# Side-chain replacements in an antibody Fv against a Paraburkholderia glutaredoxin

The target is a glutaredoxin family protein from Paraburkholderia, possibly a single domain of it. Its site combines loops with helical and strand residues.

Target sequence: MQTRTKPPRLVLYGRAWCHLCDDMHAALAPLAAAAGAQIEVIDVDSDPAFQALYDELVPVLLGDGVELCHYHLDEARVRAALGLGV

Starting Fv: VH: QVQLVQSGAEVKKPGASVKVSCRASGYNVTSNRLHWVRQAPGQGLEWMGWSKAKVGFTNYTQKFQGRVTLTTDTSINTAYMELSRLRPDDTAVYYCARGVRDEGQPPRLDPWGQGTLVTVSS VL: QSVLTQPPSASGSPGQSVTISCTGTSNDIGGNDYVSWYQHHPGKAPKLMIYEDSKRASGVPDRFSGSKSGNTASLTVSGLQAEDEADYYCNSHLDPLTRVFGGGTKLTVL

Predicted starting complex, target first:
Amino acid sequence: MQTRTKPPRLVLYGRAWCHLCDDMHAALAPLAAAAGAQIEVIDVDSDPAFQALYDELVPVLLGDGVELCHYHLDEARVRAALGLGV
Amino acid sequence: QVQLVQSGAEVKKPGASVKVSCRASGYNVTSNRLHWVRQAPGQGLEWMGWSKAKVGFTNYTQKFQGRVTLTTDTSINTAYMELSRLRPDDTAVYYCARGVRDEGQPPRLDPWGQGTLVTVSS
Amino acid sequence: QSVLTQPPSASGSPGQSVTISCTGTSNDIGGNDYVSWYQHHPGKAPKLMIYEDSKRASGVPDRFSGSKSGNTASLTVSGLQAEDEADYYCNSHLDPLTRVFGGGTKLTVL
Repeated sequence: MQTRTKPPRLVLYGRAWCHLCDDMHAALAPLAAAAGAQIEVIDVDSDPAFQALYDELVPVLLGDGVELCHYHLDEARVRAALGLGV
Repeated sequence: QVQLVQSGAEVKKPGASVKVSCRASGYNVTSNRLHWVRQAPGQGLEWMGWSKAKVGFTNYTQKFQGRVTLTTDTSINTAYMELSRLRPDDTAVYYCARGVRDEGQPPRLDPWGQGTLVTVSS
Repeated sequence: QSVLTQPPSASGSPGQSVTISCTGTSNDIGGNDYVSWYQHHPGKAPKLMIYEDSKRASGVPDRFSGSKSGNTASLTVSGLQAEDEADYYCNSHLDPLTRVFGGGTKLTVL
């Protein structure tokens, strides 16, 4: 009997007019759906603090507050964090 | 086309302060992180910190907390690094460098200023 | 906090190839961050040579190449010329707010 655990909270920091951000979101969406995880998208330009932290790293993906990847989706790390197979 | 031009060499006594300027041309100095890096004699490049004037943020390593102040005068497109309570081991060449990224590309430091020699001696 | 490790020196004769390593951890070079390489002739401004692990900056000769595997980035200089004699530094993010340089490699052209 498999015990279901709460999927990690996924936060994707990005910005408008950002091709890499759109690409990461598109690649993440089916993985998040498979794990029943929600994706919170935050515009780094909405807050000076987010700009200071992430301006040079967007897109950046966090799971439960820990960075999983930035710039490009790391499918292996995201699958591991979501409890998905290879 | 994009250039960073720094102020001239300085000779200081221990306990004094130095303020190094970095004038940008070809871009607005406030739009990017401006990094500061130093090299002491016989040593490698040591990253000190950055400022991003547009959002009012600075960051620098704990080694320099309380001694470094990074400011920007937007009217003359110029950034400043002030280092206080100078010690002989602060003798170094100080560089500014633009943090640049294009279209979500990873950042890089390009260009660099020509360097400012600060000599601290009694 | 991770430190990027470079050999302190490297050498080669004109026309030969030399590879300079830069070793970090899975939290910097081995993660998703990119490595850049800087050439520094004493008395001059440092110059960007390689970014995004392997892309040459504008005006950099194609005898300079970069690569990355696991936790190690490499700069290869082929067809060595006298003007290549300089210090070489790798650079990566340590965390979202900070960057770190390797210790530097003094390249001597014999």

The site spans Arg15 to Leu20, a helical patch from Pro48 to Tyr54, the Asp55 to Val58 loop, and Glu67 to His72. Target residues carry no prefix, while H: and L: mark the binder's heavy and light chains, each numbered sequentially. All structures and changes in binding come from computation, not measurement. Each variant is compared with the reference, the best design so far.

## Leucine at H:57, tryptophan at H:104, leucine at L:96

With leucine in place of H:Phe57, tryptophan in place of H:Gly104 and leucine in place of L:Pro96, predicted binding is weaker. In the reference, H:Phe57 lies against Pro48, Ala49 and Ala52, H:Gly104 grazes Leu20, and L:Pro96 rests on Leu57. The variant has no reliable pose, and no single replacement can be blamed.

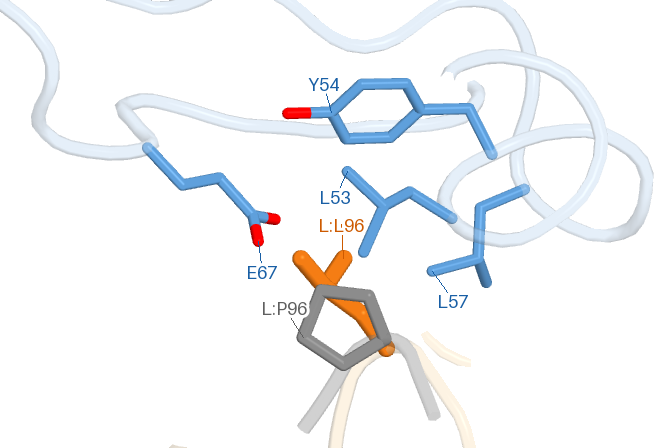
Leucine in place of L:Pro96 near Leu53 and Leu57, with the old side chain gray, the new one orange and target residues blue. The close-ups each come from a single predicted structure, whose polar contacts are dashed; the text follows the consensus of the predictions, so the two can differ.

## Valine at L:96

Valine in place of L:Pro96 underperforms in silico. The proline's CDR-L3 contact with Leu57 gives way to an uncertain pose. Valine is also nonpolar, so proline's restraint on the backbone may be what matters.

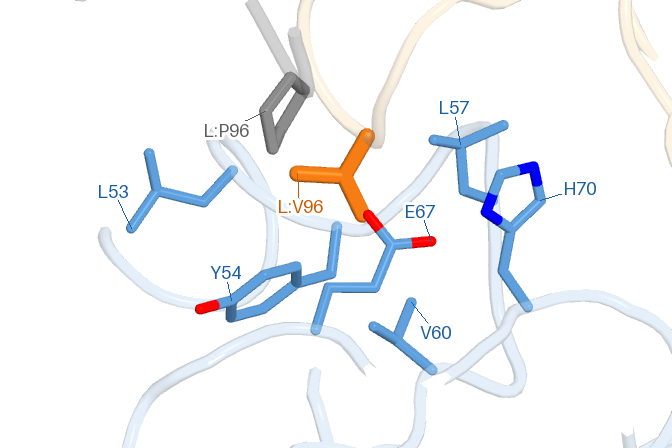
Valine in place of L:Pro96, with Leu53, Tyr54 and Leu57.

## Glycine at H:105

With glycine in place of H:Gln105, the modelled interface improves. The glutamine only brushes Leu20, whereas glycine forms a backbone-to-backbone hydrogen bond with Val58. H:Arg101 gains a salt bridge to Asp55, and H:Glu103 gains packing and a backbone hydrogen bond with Arg15. Glycine's flexibility probably lets CDR-H3 settle closer. This variant becomes the reference.

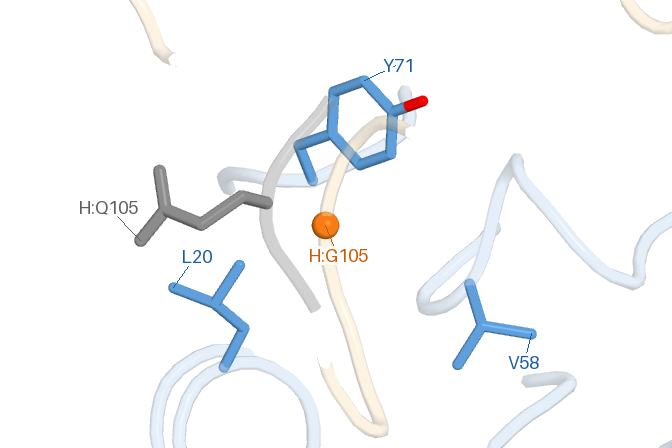
Glycine in place of H:Gln105, with Leu20, Val58 and Tyr71.

## Tyrosine at H:101

Tyrosine in place of H:Arg101 makes predicted binding weaker. Although close to the like-charged Arg15, this CDR-H3 arginine holds Asp55 by a salt bridge and a bond to its backbone. Tyrosine hydrogen-bonds to both residues but cannot pair charges, and H:Glu103 loses contacts with Arg15 and Cys18. These losses apparently outweigh a new bond from H:His35 to Glu56.

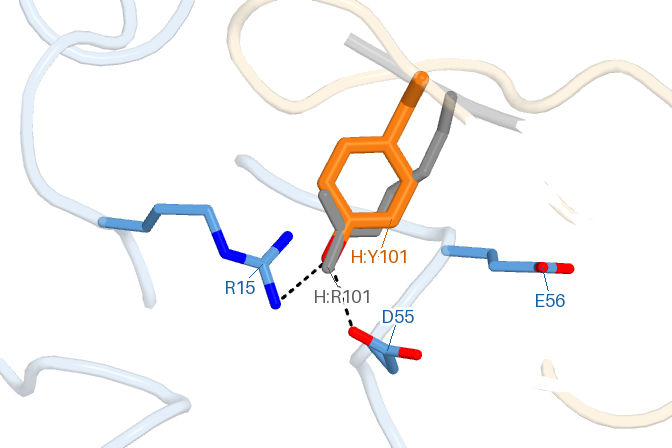
Tyrosine in place of H:Arg101, with Arg15, Asp55 and Glu56.

## Glutamine at H:101

The modelled interface deteriorates sharply with glutamine in place of H:Arg101. Glutamine keeps the bond to the Asp55 backbone and lies against Glu56, which H:His35 again engages. However, the salt bridge disappears, as does H:Glu103's packing on Arg15. Pairing with Asp55 seems worth more than relieving repulsion from Arg15.

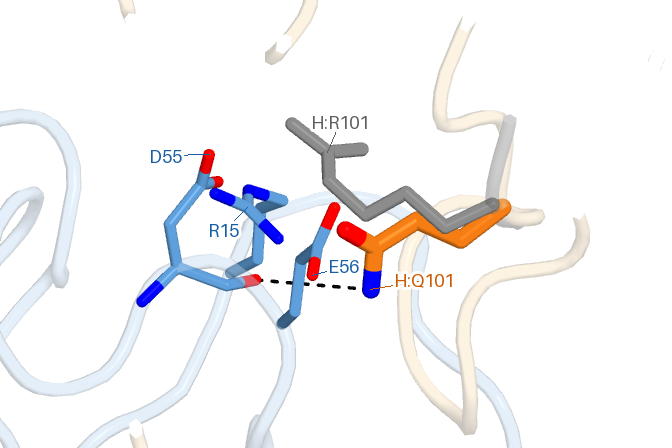
Glutamine in place of H:Arg101, with Arg15, Asp55 and Glu56.

## Glycine at L:33

With glycine in place of L:Asp33, the variant underperforms in silico. The CDR-L1 aspartate hydrogen-bonds to His70, while glycine makes no lasting contact. L:His93 picks up a bond to His70, but this appears not to make up for the missing polar side chain.

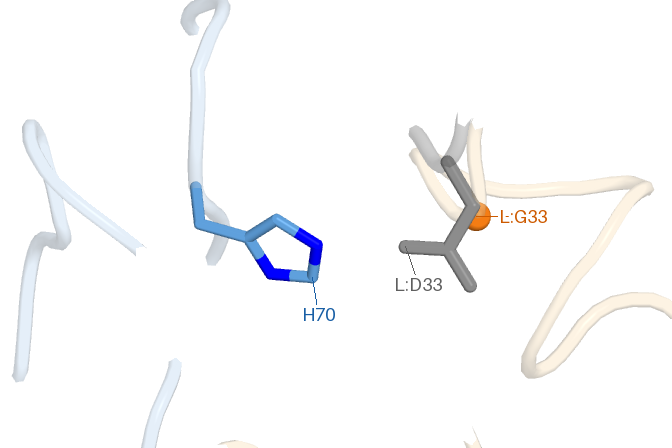
Glycine in place of L:Asp33, with His70.

## Threonine at L:32

Predicted binding is much weaker with threonine in place of L:Asn32. Asparagine hydrogen-bonds to the His72 backbone from CDR-L1. The shorter, branched threonine may not reach it, although the pose is too uncertain to tell.

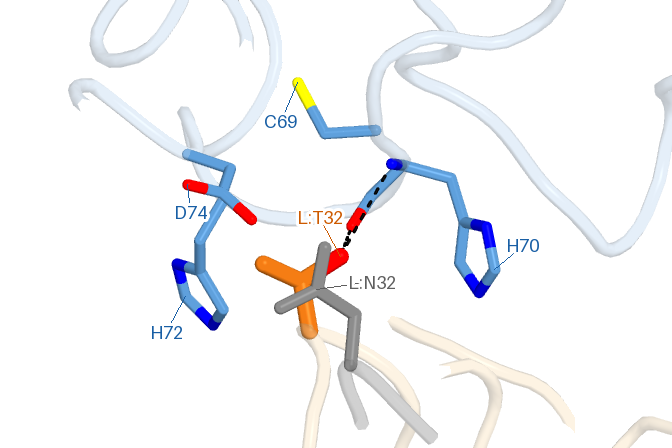
Threonine in place of L:Asn32, with His70 and His72.

## Aspartate at H:103

With aspartate in place of H:Glu103, the modelled interface deteriorates. Both acids make a backbone hydrogen bond with Arg15 and lie against Arg15, Trp17 and Cys18, but the shorter aspartate loses the Arg15 salt bridge. H:Val55 also leaves Gln51. Either loss could contribute.

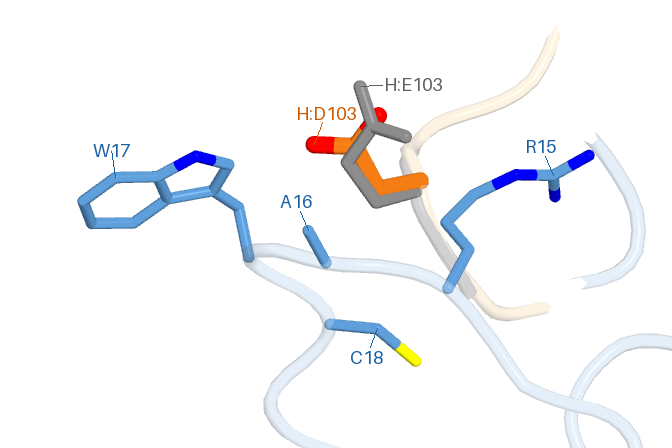
Aspartate in place of H:Glu103, with Arg15, Trp17 and Cys18.

## Tyrosines at H:33 and H:99, arginine at L:93

Tyrosine in place of both H:Arg33 and H:Gly99, with arginine in place of L:His93, underperforms badly in silico. In the reference, H:Arg33 bonds to the Ala52 backbone and pairs with Glu56, H:Gly99 skims Glu56, and L:His93 meets Tyr71. No dependable pose emerges. Lost charge and crowding around Glu56 are plausible causes, but neither is isolated.

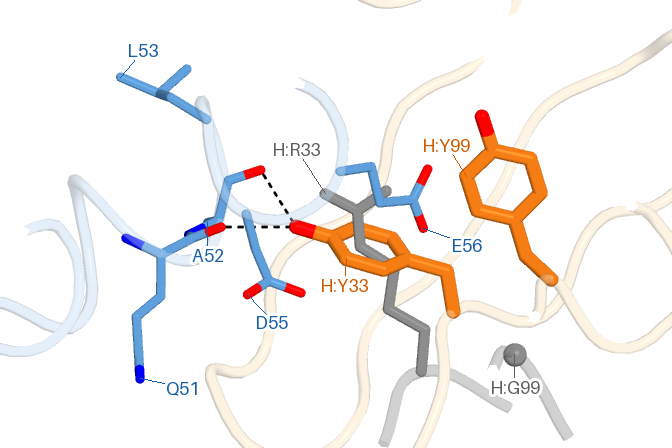
Tyrosines in place of H:Arg33 and H:Gly99, with Ala52, Asp55 and Glu56.

## Glutamine at H:101, lysine at H:107, aspartate at L:97

Combining glutamine in place of H:Arg101, lysine in place of H:Pro107 and aspartate in place of L:Leu97 leaves predicted binding far weaker. The original residues contact Asp55, Glu56 and Leu53 respectively, and the variant cannot be placed with confidence. The glutamine is already costly alone, so the other replacements remain unjudged.

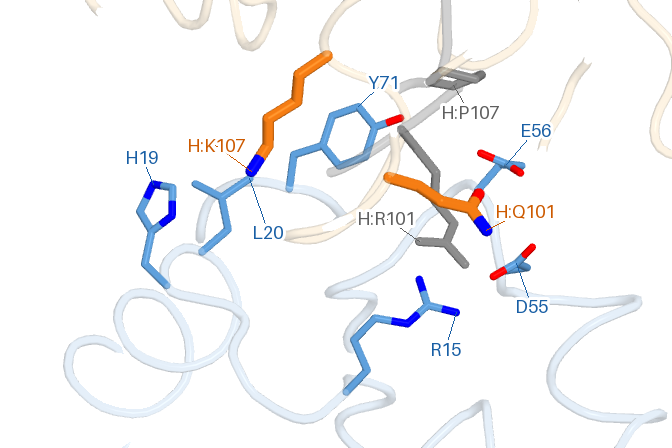
Glutamine in place of H:Arg101 and lysine in place of H:Pro107, with Asp55 and Glu56.

## Proline at H:103, valine at H:107, asparagine at L:33

With proline in place of H:Glu103, valine in place of H:Pro107 and asparagine in place of L:Asp33, the modelled interface improves greatly. Proline gives up the Arg15 salt bridge, which is therefore dispensable here, but keeps the backbone bond and the packing on Arg15, Trp17 and Cys18. Valine still rests on Glu56, and asparagine still bonds to His70.

Elsewhere, H:Arg33 gains a bond to the Gln51 backbone, H:His35 bonds to Glu56, and H:Arg101 packs against Glu56. A reshaped CDR-H3 may seat the heavy chain better, but the credit cannot be divided. All three replacements enter the reference.

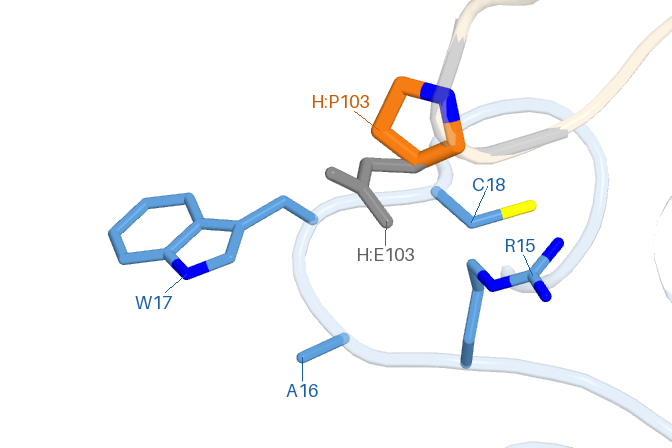
Proline in place of H:Glu103, with Arg15, Trp17 and Cys18.

## Arginine at H:104

Arginine in place of H:Gly104 makes predicted binding much weaker. Glycine sits lightly against Cys18, Leu20 and Val58, and the variant has no trustworthy pose. A long, charged side chain probably suits this nonpolar spot poorly, and the loop may need glycine's flexibility.

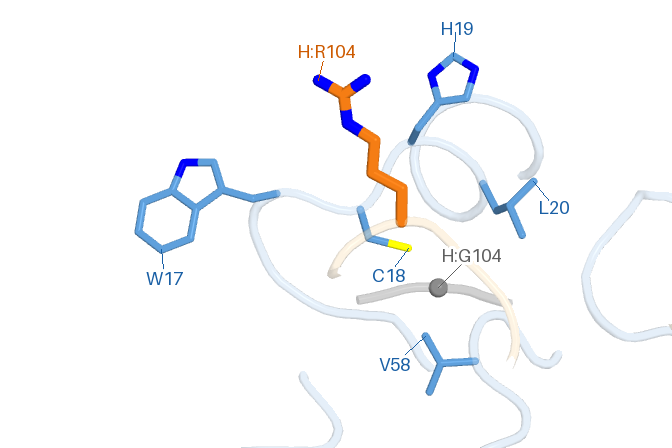
Arginine in place of H:Gly104, with Cys18, Leu20 and Val58.

## Arginines at H:52 and H:103, tyrosine at H:104

With arginine in place of both H:Lys52 and H:Pro103, and tyrosine in place of H:Gly104, the modelled interface deteriorates markedly. H:Arg52 trades lysine's Gln51 hydrogen bond for contact with Ala52. H:Arg103 reaches Asp45 and the Ala16 backbone, but leaves Cys18 and brings positive charge beside Arg15. H:Tyr104 packs against Cys18, Leu20 and Val58.

Meanwhile, H:Arg33 loses the Gln51 backbone, H:Arg101 leaves Glu56, and L:Pro96 leaves Leu57. The added bulk may shift the binder, though the cause is not isolated.

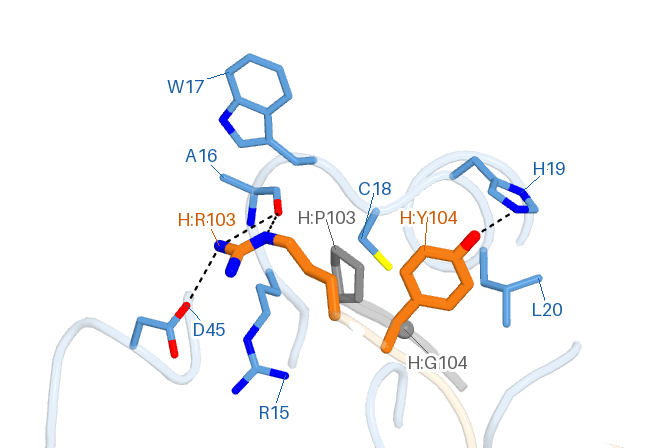
Arginine in place of H:Pro103 and tyrosine in place of H:Gly104, with Arg15, Cys18, Leu20 and Asp45.

## Tyrosine at H:52

Tyrosine in place of H:Lys52 outperforms the reference in silico. Where lysine hydrogen-bonds to Gln51, this CDR-H2 tyrosine packs against Gln51 and Asp55 and hydrogen-bonds to Asp55. A broad ring with a polar tip seems to suit this junction of helix and loop, even though H:Arg101 stops packing on Glu56. The replacement is carried forward.

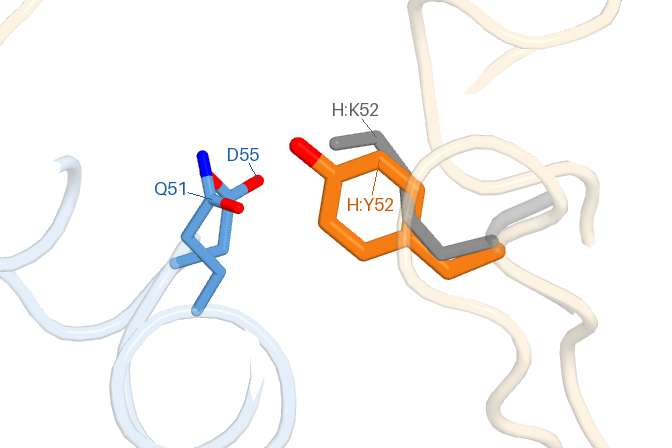
Tyrosine in place of H:Lys52, with Gln51 and Asp55.

## Tyrosine at H:54, lysine at H:101, tyrosine at L:97

Predicted binding is far weaker with tyrosine in place of H:Lys54, lysine in place of H:Arg101 and tyrosine in place of L:Leu97. H:Tyr54 turns a glancing touch on Gln51 into packing, and L:Tyr97 keeps the Leu53 contact. H:Lys101 retains the Asp55 salt bridge but not the backbone bond, while H:Arg33 and H:Val55 both lose Gln51. Positive charge alone may not reproduce arginine's role, but the tyrosines could be equally responsible.

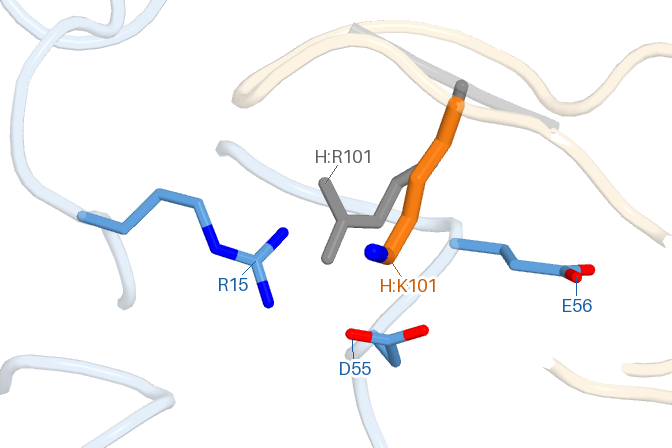
Lysine in place of H:Arg101, with Arg15, Asp55 and Glu56.

## The resulting design and what the target favors

The best design carries H:Tyr52, H:Pro103, H:Gly105, H:Val107 and L:Asn33. Its modelled interface is confident, and its predicted binding is much stronger than that of the starting Fv.

Final Fv: VH: QVQLVQSGAEVKKPGASVKVSCRASGYNVTSNRLHWVRQAPGQGLEWMGWSYAKVGFTNYTQKFQGRVTLTTDTSINTAYMELSRLRPDDTAVYYCARGVRDPGGPVRLDPWGQGTLVTVSS VL: QSVLTQPPSASGSPGQSVTISCTGTSNDIGGNNYVSWYQHHPGKAPKLMIYEDSKRASGVPDRFSGSKSGNTASLTVSGLQAEDEADYYCNSHLDPLTRVFGGGTKLTVL

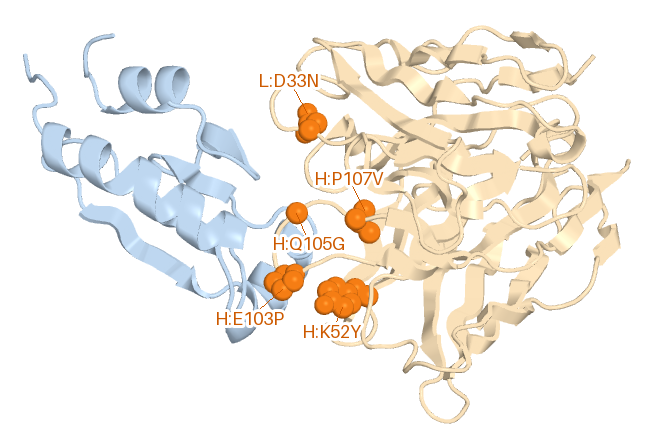
The final complex, with the target pale blue, the binder pale orange and the side chains that differ from the start as orange spheres.

The predictions favor positive charge and hydrogen-bond donors around the target's acidic pair: H:Arg101 and H:Tyr52 at Asp55, and H:Arg33 and H:His35 at Glu56. In CDR-H3, they favor glycines at H:104 and H:105, the latter bonding to the Val58 backbone. H:Pro103 against Arg15, Trp17 and Cys18 and H:Val107 against Glu56 are supported only together with L:Asn33.

The light chain meets His70 and His72 with polar side chains, the amides of L:Asn32 and L:Asn33 and the hydroxyl of L:Tyr34. Nonpolar H:Val55, H:Phe57 and L:Leu97 cover the helical patch, though none is varied alone.

The predictions argue against neutral side chains at H:101, arginine and probably other bulky residues at H:104, shortening H:103 to aspartate, removing the polar side chain at L:33, and replacing L:Asn32 or L:Pro96.